The target was the flavodoxin-like domain of coenzyme F420H(2) oxidase from Methanothermobacter thermautotrophicus.

Target sequence: VTVIYDTMHHSTAMMAHAIAEGAMSEGADVRVYYLHEDDRSEIVKDILDSHAIALGAPAIYDEPYPSVGDLLMYLRGLKFNRTGQRRAMVFGSMGGRGGATGTMQKLLADAGFDVMEADEIYYVPNNEELDACFEAGRRLA

Starting antibody Fv, with VH and VL each numbered sequentially: VH: QVQLVQSGAEVKKPGASVKVSCKAFGYTFTLSNVHWVRQAPGQGLEWVGWIKPLTGSTNYAQKFQGRVTMTRDTSISTAYMELSRLRSDDTAVYYCARRDLFQPVLDIWGQGTMVTVSS VL: DIQMTQSPSSVSASVGDRVTIACRASESIYSYLNWYQQRPGKAPQLLIYAASSLQSGVPSRFSGSGSGTDFTLTINSLQPEDFATYYCQQEYSLPWTFGGGTKLEIK

Here is the predicted structure of the unmutated complex.
């Protein structure tokens, strides 16, 4: 399982943590990437070697942050069409309005992923939202 | 309690190599990445690269590509940075700093290792 | 590479003063900006992340603002321990880059 995230105020990072812990509790080998620390080509290599990914971003209205958008466009360009065998989930924290995870789900589906239901929160996740992320991580494994 | 402790100061001649160590205490070493940042005397900070202790993967600033090697020994929770073909402008304090996988800031820094390159 | 420009390079001030330090990025880094304090002979210490969020344990007299390309660090009511060098750092893209520093000296 490859968990890839961007975050501004650590809310999306908290969700990424819960998802990773959920996947690890099922025995999955989990690799975690922060988009601003890691090189896009290295992230894509691990995605190619993974049966499942989780992609998280902070959102501005209906659009993901540019770092996440750039990765999604790159994945679409590669056309992972052998495919539907890789599962994906999206997650994100919102500053007011939802919808960016819907855009991310559509772009991942266009890239050939089997996309699961998204987890969204507003501002800082509460314990119930983090429990839901943990359970999603378990299912993703 | 959570801390990074670096090896002591080094004096080297041009053309030599130096290997600086950075030992982690008080946290799970493989759940963080280690960054290296240097500071020449009286100068600002310069990012050198990072290593992922879990996998051994590295990323180096282009300026150091081909001269720097970062390694780790997870059995003793220690990261290493080796810089080869030293020049006088490599004289600097070399810091290690950690970034927790889920807290994307450099929150804990080592005390620094002075490397002096003089003929 | 994203270039970070700090101003002023040094400032002289008295205990109790309010000081503002500016940082400018050569392209938009959104809010991926950190501020560090470095006391003489010590490692840098994180003060502010995400342009405006205070790191745990940092006094509330420190504040950050800005987004895009222009950012400020403000220190209200300077204390003796605040005389240090301050660095901004962008973490939007590798290589991560730092401003040239602002040395805050006692008047």
């Amino acid at each position: 399982v490859t968990v890839i995230y961007d975050t501004m105020h650590h809310s999306t990072a908290m969700m990424a943590h819960a998802i990773a812990e959920g996947a690890m509790s099922e025995g999955a080998d989990v690799r975690v990437y922060y988009l601003h620390e890691d090189d896009r080509s290295e992230i894509v290599k691990d995605i190619l070697d993974s049966h499942a990914i989780a992609l998280g971003a902070p959102a501005i209205y209906d659009e993901p942050y540019p770092s996440v958008g750039d990765l999604l466009m790159y994945l679409r360009g590669l056309k992972f069409n052998r495919t539907g065998q890789r599962r994906a989930m999206v997650f994100g924290s919102m500053g007011g309005r939802g919808g960016a995870t819907g855009t991310m789900q559509k772009l991942l589906a266009d890239a050939g992923f089997d996309v699961m239901e998204a987890d969204e929160i507003y501002y800082v996740p509460n314990n119930e939202e983090l429990d839901a992320c943990f359970e999603a991580g378990r299912r993703l494994a | 309690q959570v801390q990074l402790v670096q090896s002591g100061a080094e004096v080297k001649k041009p053309g030599a190599s130096v290997k600086v160590s950075c030992k982690a205490f008080g946290y799970t070493f493989t759940l963080s990445n280690v960054h290296w940042v240097r500071q020449a005397p009286g100068q600002g900070l310069e990012w050198v690269g990072w290593i992922k202790p879990l996998t051994g993967s590295t990323n180096y600033a282009q300026k150091f590509q081909g001269r720097v090697t970062m390694t780790r020994d997870t059995s003793i929770s220690t990261a290493y940075m080796e810089l080869s073909r030293l020049r006088s402008d490599d004289t600097a304090v070399y810091y290690c700093a950690r970034r927790d996988l889920f807290q994307p800031v450099l929150d804990i820094w080592g005390q620094g290792t002075m490397v002096t390159v003089s003929s | 590479d994203i270039q970070m420009t700090q101003s002023p390079s040094s400032v002289s001030a008295s205990v109790g003063d309010r000081v503002t330090i500016a940082c400018r990025a050569s392209e938009s880094i959104y809010s991926y900006l950190n501020w560090y304090q470095q006391r003489p002979g010590k490692a840098p210490q994180l003060l502010i992340y995400a342009a405006s969020s205070l790191q745990s344990g940092v006094p509330s007299r420190f504040s950050g603002s800005g987004s895009g390309t222009d950012f400020t660090l403000t220190i209200n009511s300077l204390q003796p321990e605040d005389f240090a060098t301050y660095y901004c750092q962008q973490e939007y893209s590798l290589p991560w880059t730092f401003g040239g520093g602002t040395k805050l000296e006692i008047k």

Nothing was measured in a lab; all structures and effects on binding were a model's predictions.

The first mutant, VH Arg99His + VL Tyr30Leu + VL Ser52Thr, sent computed binding sharply down. VH Arg99, in CDR-H3, had formed a salt bridge with target Glu37 and a hydrogen bond with Tyr5, while VL Tyr30 had rested on target Pro66 and VL Ser52 had grazed target His9. Histidine is shorter than arginine and mostly neutral, so losing the charge pair was a plausible cause, but the mutant could not be placed reliably on the target.

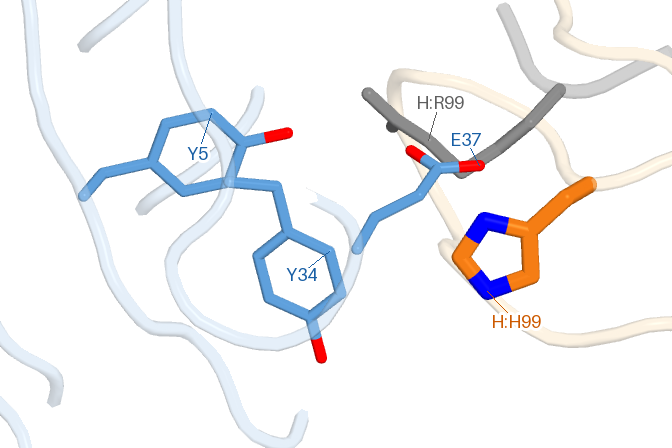
VH Arg99His with target Tyr5, Tyr34 and Glu37, showing the old side chain in gray, the new one in orange and target residues in blue. Only one of the repeated predictions is pictured each time, with dashes for its possible hydrogen bonds; the text follows the consensus of the predictions, so the two can differ.

With VL Ser31Met in CDR-L1, computed binding held steady. The longer side chain settled against target Met8, which serine had only brushed, but the added hydrophobic contact brought no clear benefit. The starting design remained the parent sequence.

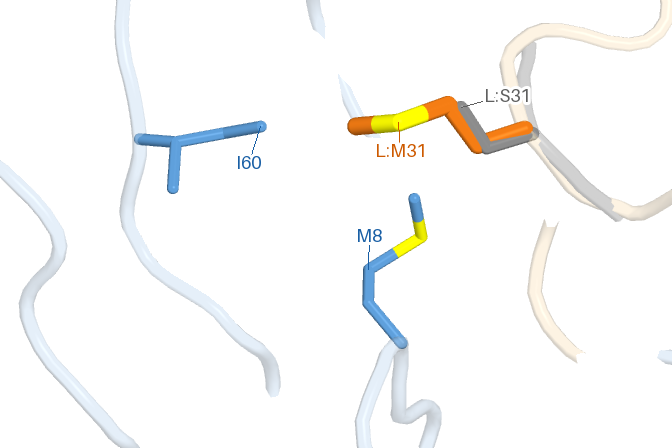
VL Ser31Met with target Met8 and Ile60.

VH Leu54Gln + VH Gln103Tyr was expected to be a stronger binder and became the parent sequence. In CDR-H2, leucine had hardly reached target Val30, whereas glutamine hydrogen-bonded to the backbone of target Val30 and Val32 and lay against Arg31. Nearby VH Lys52 also gained a bond to that strand. An amide suits exposed backbone, and VH position 103 made only glancing contact before and after, so VH Gln54 seemed the likelier contributor, though neither substitution was tested alone.

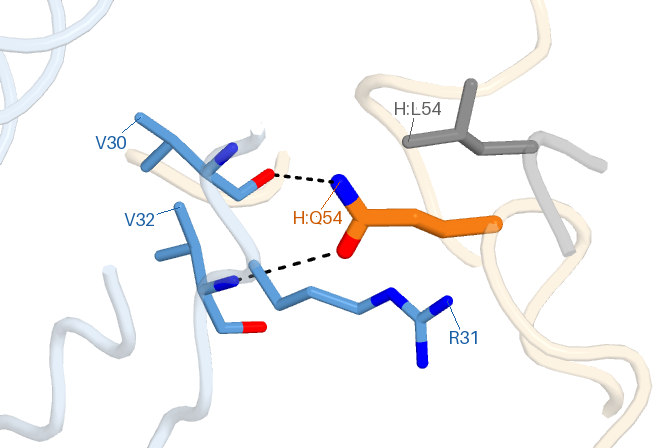
VH Leu54Gln with target Val30, Arg31 and Val32.

VL Ser31Gly + VL Ala50Leu left computed binding about where it was. In CDR-L2, leucine extended alanine's contact with target His9 to Met8, while glycine gave up the Met8 contact that serine made in this parent sequence. The effects may have offset each other.

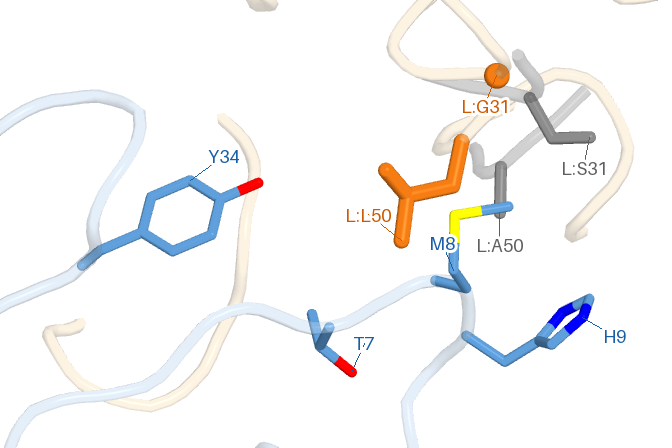
VL Ser31Gly + VL Ala50Leu with target Thr7, Met8, His9 and Tyr34.

VL Ala50Leu alone also made little difference to computed binding. Leucine again covered target Met8 and His9, but VH Pro104 and VL Tyr49 lost touch with target His10, suggesting that packing around this loop was merely redistributed.

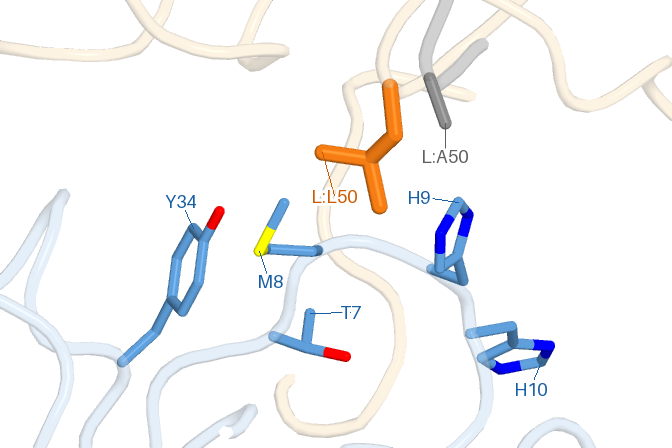
VL Ala50Leu with target Thr7, Met8, His9, His10 and Tyr34.

The CDR-L2 mutant VL Ser52Asp was expected to bind much like the parent sequence. Serine had no lasting contact, and aspartate only skimmed target His9, probably too peripherally for its charge to matter.

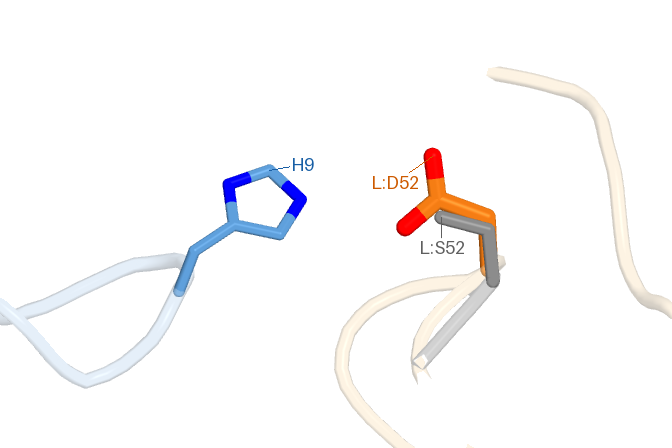
VL Ser52Asp with target His9.

Computed binding stayed level with VL Ser31Gly by itself. Removing the side chain reduced packing on target Met8 to a light touch, which suggested that this contact was worth little.

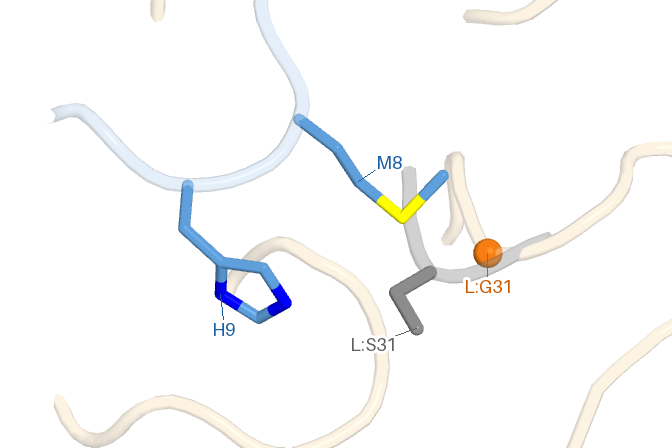
VL Ser31Gly with target Met8 and His9.

With VH Leu31Met + VL Ser31Gly + VL Ala50Leu, computed binding went up slightly, and all three were carried forward. VL Leu50 lay across target Met8 and His9, and VL Gly31 grazed Met8. The VL pair had been neutral, pointing to the CDR-H1 methionine as the difference. Yet neither leucine nor methionine there held a contact with the target, so the contacts did not explain the gain.

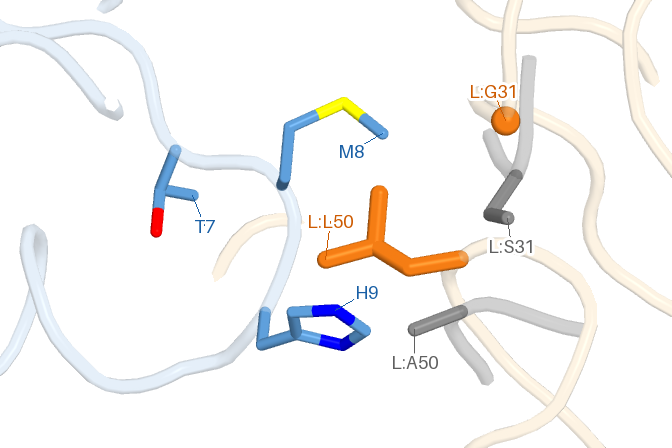
VL Ser31Gly + VL Ala50Leu with target Thr7, Met8 and His9.

VH Gln54Ala + VL Leu50Ala was expected to be a weaker binder. VL Ala50 still reached target Met8 and His9, but VH Ala54 lost the backbone bonds to target Val30 and Val32, and VH Lys52 and Thr55 also shed contacts with that strand. The missing amide was the likelier cause.

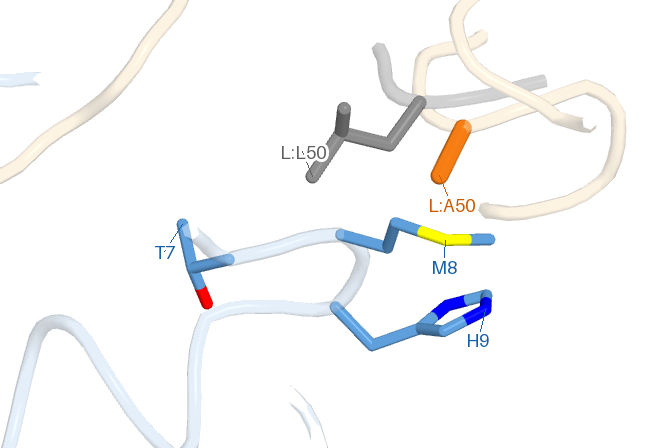
VL Leu50Ala with target Thr7, Met8 and His9.

Computed binding went far down with VH Phe102His + VL Tyr49Asn + VL Leu50Thr. The CDR-H3 phenylalanine had nestled between target helix residues Ala16, His17 and Ala20 and strand residue Val32. The smaller, more polar histidine met only target Met14 and His17, and neighboring VH Leu101 lost its hold too. VL Thr50 bonded to the backbone of target Met8, while framework residue VL Asn49 lost tyrosine's faint touch on target His10. Vacating the hydrophobic patch probably mattered most.

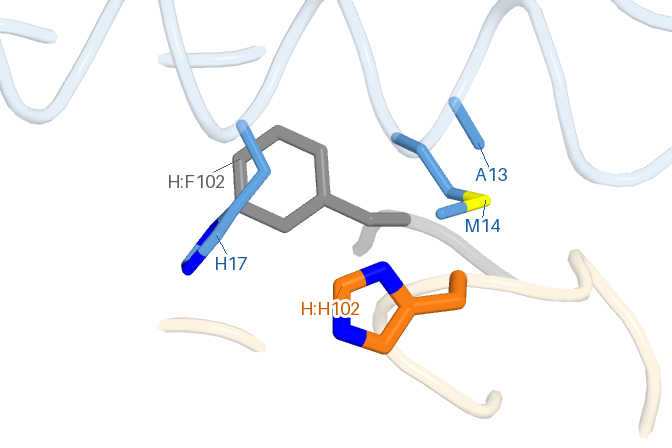
VH Phe102His with target Ala13, Met14 and His17, the old binder overlaid on the new pose.

VH Pro53Gly nudged computed binding up and joined the parent sequence. Neither residue engaged the target, although VH Trp50 traded a bond to the backbone of target Glu37 for packing on Asp38. Glycine may have let CDR-H2 settle more comfortably, but the contacts offered no clear reason.

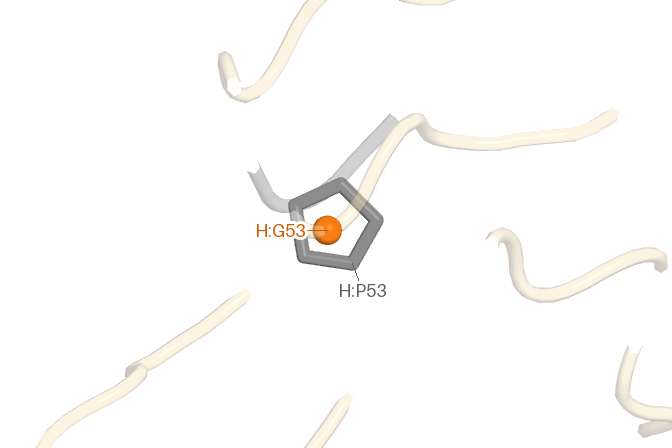
VH Pro53Gly, with no target residue near enough to draw.

VL Glu91Tyr, in CDR-L3, was expected to be a much weaker binder. Glutamate had hydrogen-bonded to target Tyr34 and lain against it. The mutant gave no trustworthy bound structure, so crowding by the bulky ring could only be suspected.

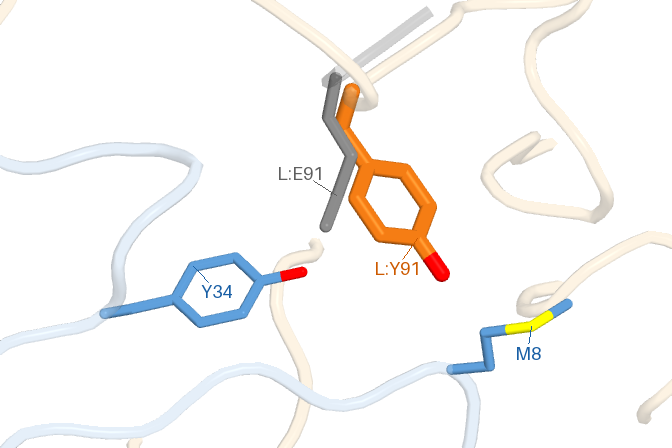
VL Glu91Tyr with target Met8 and Tyr34.

For VH Met31His + VH Lys52Arg + VH Gln54Ser, computed binding went down. Arginine preserved lysine's contacts, including the salt bridge to target Asp38, and histidine lost only a brush with target Met24. Serine, though polar, appeared too short to reach the backbone of target Val30 and Val32, again implicating the loss of glutamine.

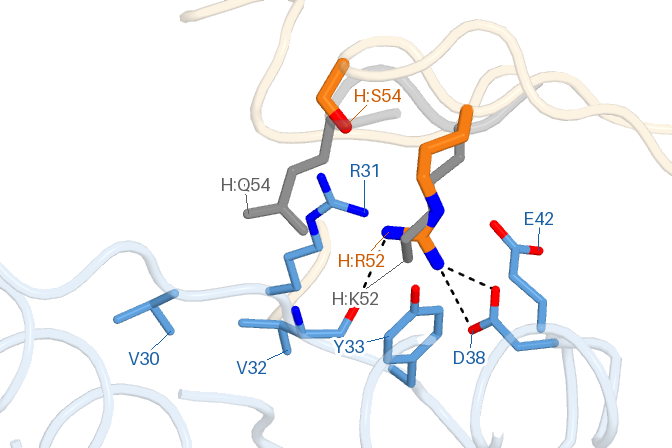
VH Lys52Arg + VH Gln54Ser with target Val30, Arg31, Val32, Tyr33, Asp38 and Glu42.

VH Lys52Arg + VH Arg99Leu + VL Leu50Ala drove computed binding steeply down. VH Arg52 again kept lysine's contacts, and VL Ala50 retained target Met8 but not Thr7 or His9. VH Leu99 still touched target Glu37 but could neither pair with its charge nor bond to Tyr5. As in the first mutant, an acid left without its partner was a likely explanation.

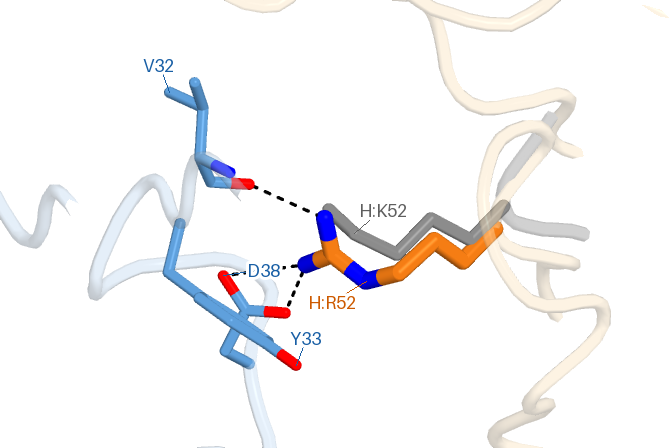
VH Lys52Arg with target Val32, Tyr33 and Asp38.

The mutant VH Lys52Arg + VH Phe102Tyr + VH Tyr103Gly was expected to be a weaker binder. VH Arg52 behaved as before, and VH Tyr102 occupied the same hydrophobic patch but lacked phenylalanine's backbone bond to target His10. Glycine gave up packing on His10, and VH Pro104 came away from target Thr7 and Tyr34. A looser CDR-H3 may have been responsible.

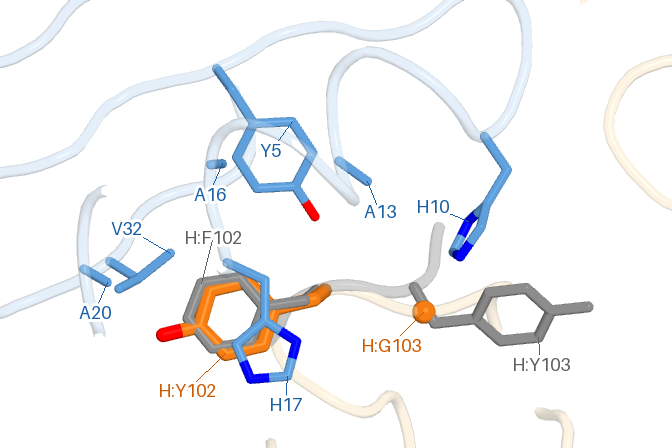
VH Phe102Tyr + VH Tyr103Gly with target Tyr5, His10, Ala13, Ala16, His17, Ala20 and Val32.

Computed binding was essentially unchanged by VL Leu50Ala + VL Glu91Leu, and the parent sequence stayed. Alanine kept contact with target Met8 and His9, while VL Leu91 lost the hydrogen bond to target Tyr34 and only skimmed it. That bond thus looked dispensable, making size a better explanation for the earlier tyrosine result.

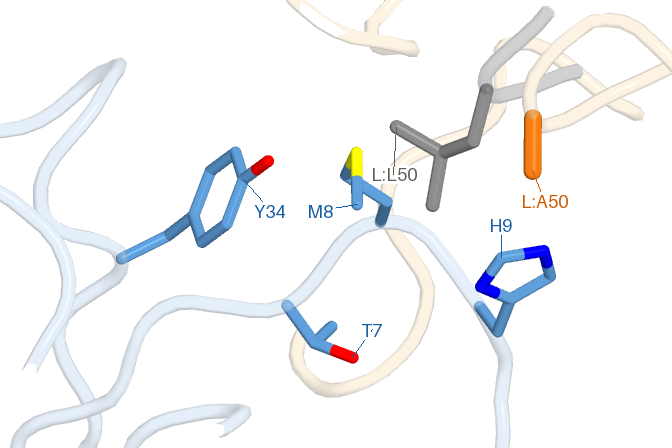
VL Leu50Ala with target Thr7, Met8, His9 and Tyr34.

VH Phe102Gln + VL Tyr32Ser + VL Trp96Tyr brought computed binding down. Glutamine kept only target His17 from phenylalanine's patch. In CDR-L1, serine lost tyrosine's bonds to target Asp6 and His36 and its packing on Tyr65. In CDR-L3, VL Tyr96 bonded to target Glu37, where tryptophan had bonded to the His36 backbone. Lost aromatic packing probably hurt, but no single substitution could be blamed.

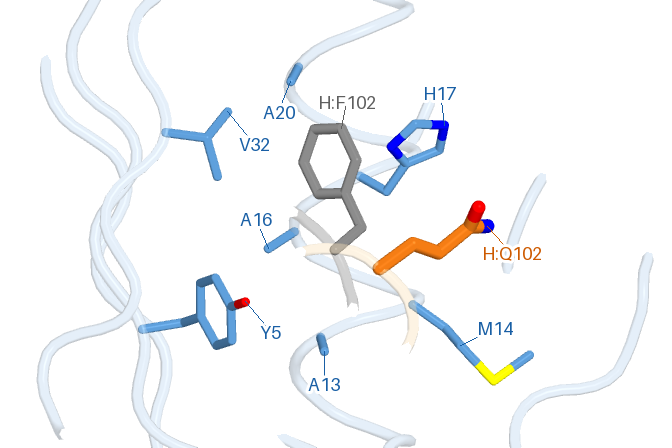
VH Phe102Gln with target Tyr5, Ala13, Met14, Ala16, His17, Ala20 and Val32.

VH His35Lys + VH Leu101Gly was expected to be a far weaker binder. The CDR-H1 histidine had hydrogen-bonded to target Glu37, and the CDR-H3 leucine had rested on target Val32 while its backbone bonded to Tyr5. Lysine may have fit poorly, or glycine may have slackened the loop, but no dependable pose was available to tell.

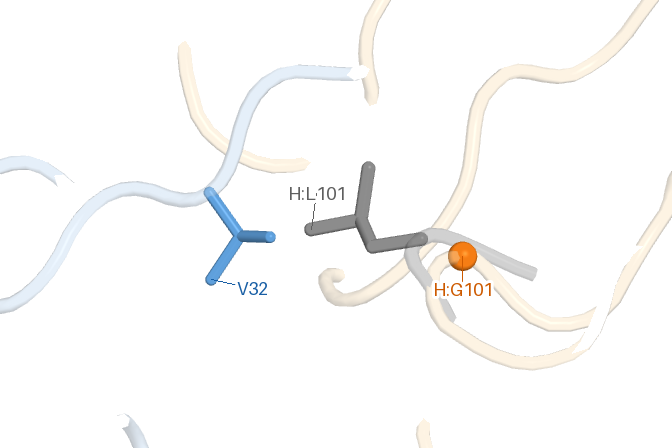
VH Leu101Gly with target Val32.

The best design overall carried VH Leu31Met + VH Pro53Gly + VH Leu54Gln + VH Gln103Tyr + VL Ser31Gly + VL Ala50Leu. It was expected to be a far stronger binder than the starting design, and its interface was predicted with moderate confidence.

Final sequence: VH: QVQLVQSGAEVKKPGASVKVSCKAFGYTFTMSNVHWVRQAPGQGLEWVGWIKGQTGSTNYAQKFQGRVTMTRDTSISTAYMELSRLRSDDTAVYYCARRDLFYPVLDIWGQGTMVTVSS VL: DIQMTQSPSSVSASVGDRVTIACRASESIYGYLNWYQQRPGKAPQLLIYLASSLQSGVPSRFSGSGSGTDFTLTINSLQPEDFATYYCQQEYSLPWTFGGGTKLEIK

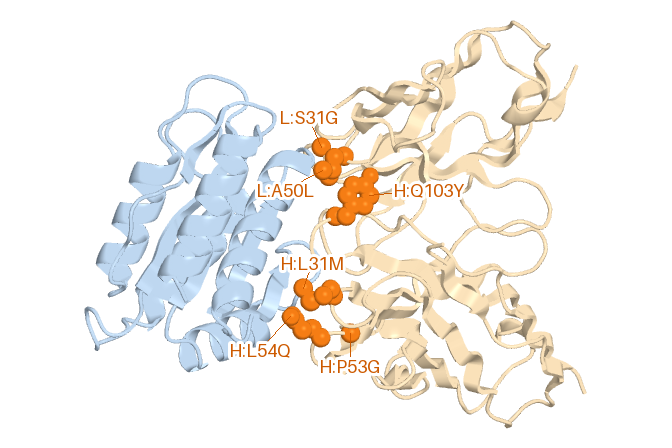
The final complex, with the target in pale blue, the binder in pale orange and side chains that differ from the start as orange spheres.

The predictions favored a binder that met target Glu37 with a positive arginine at VH 99 and hydrogen bonds from VH Asn33 and His35, while VH Lys52 paired with target Asp38. They also favored a hydrophobic ring at VH 102, between the target helix and Val32, and a glutamine at VH 54, long enough to bond to the backbone of target Val30 and Val32. The aromatic VL Tyr32 and Trp96 held the target loop around His36. Much of this evidence came from combined substitutions, so individual roles remained inferences.

There was more freedom at VL 31, 50 and 52, and a slight preference for glycine over proline at VH 53. VL 91 accommodated glutamate or leucine but not tyrosine. The predictions also argued against mutants that removed the charge at VH 99, shortened VH 54, made VH 102 more polar, put lysine at VH 35, or placed glycine at VH 101 or 103.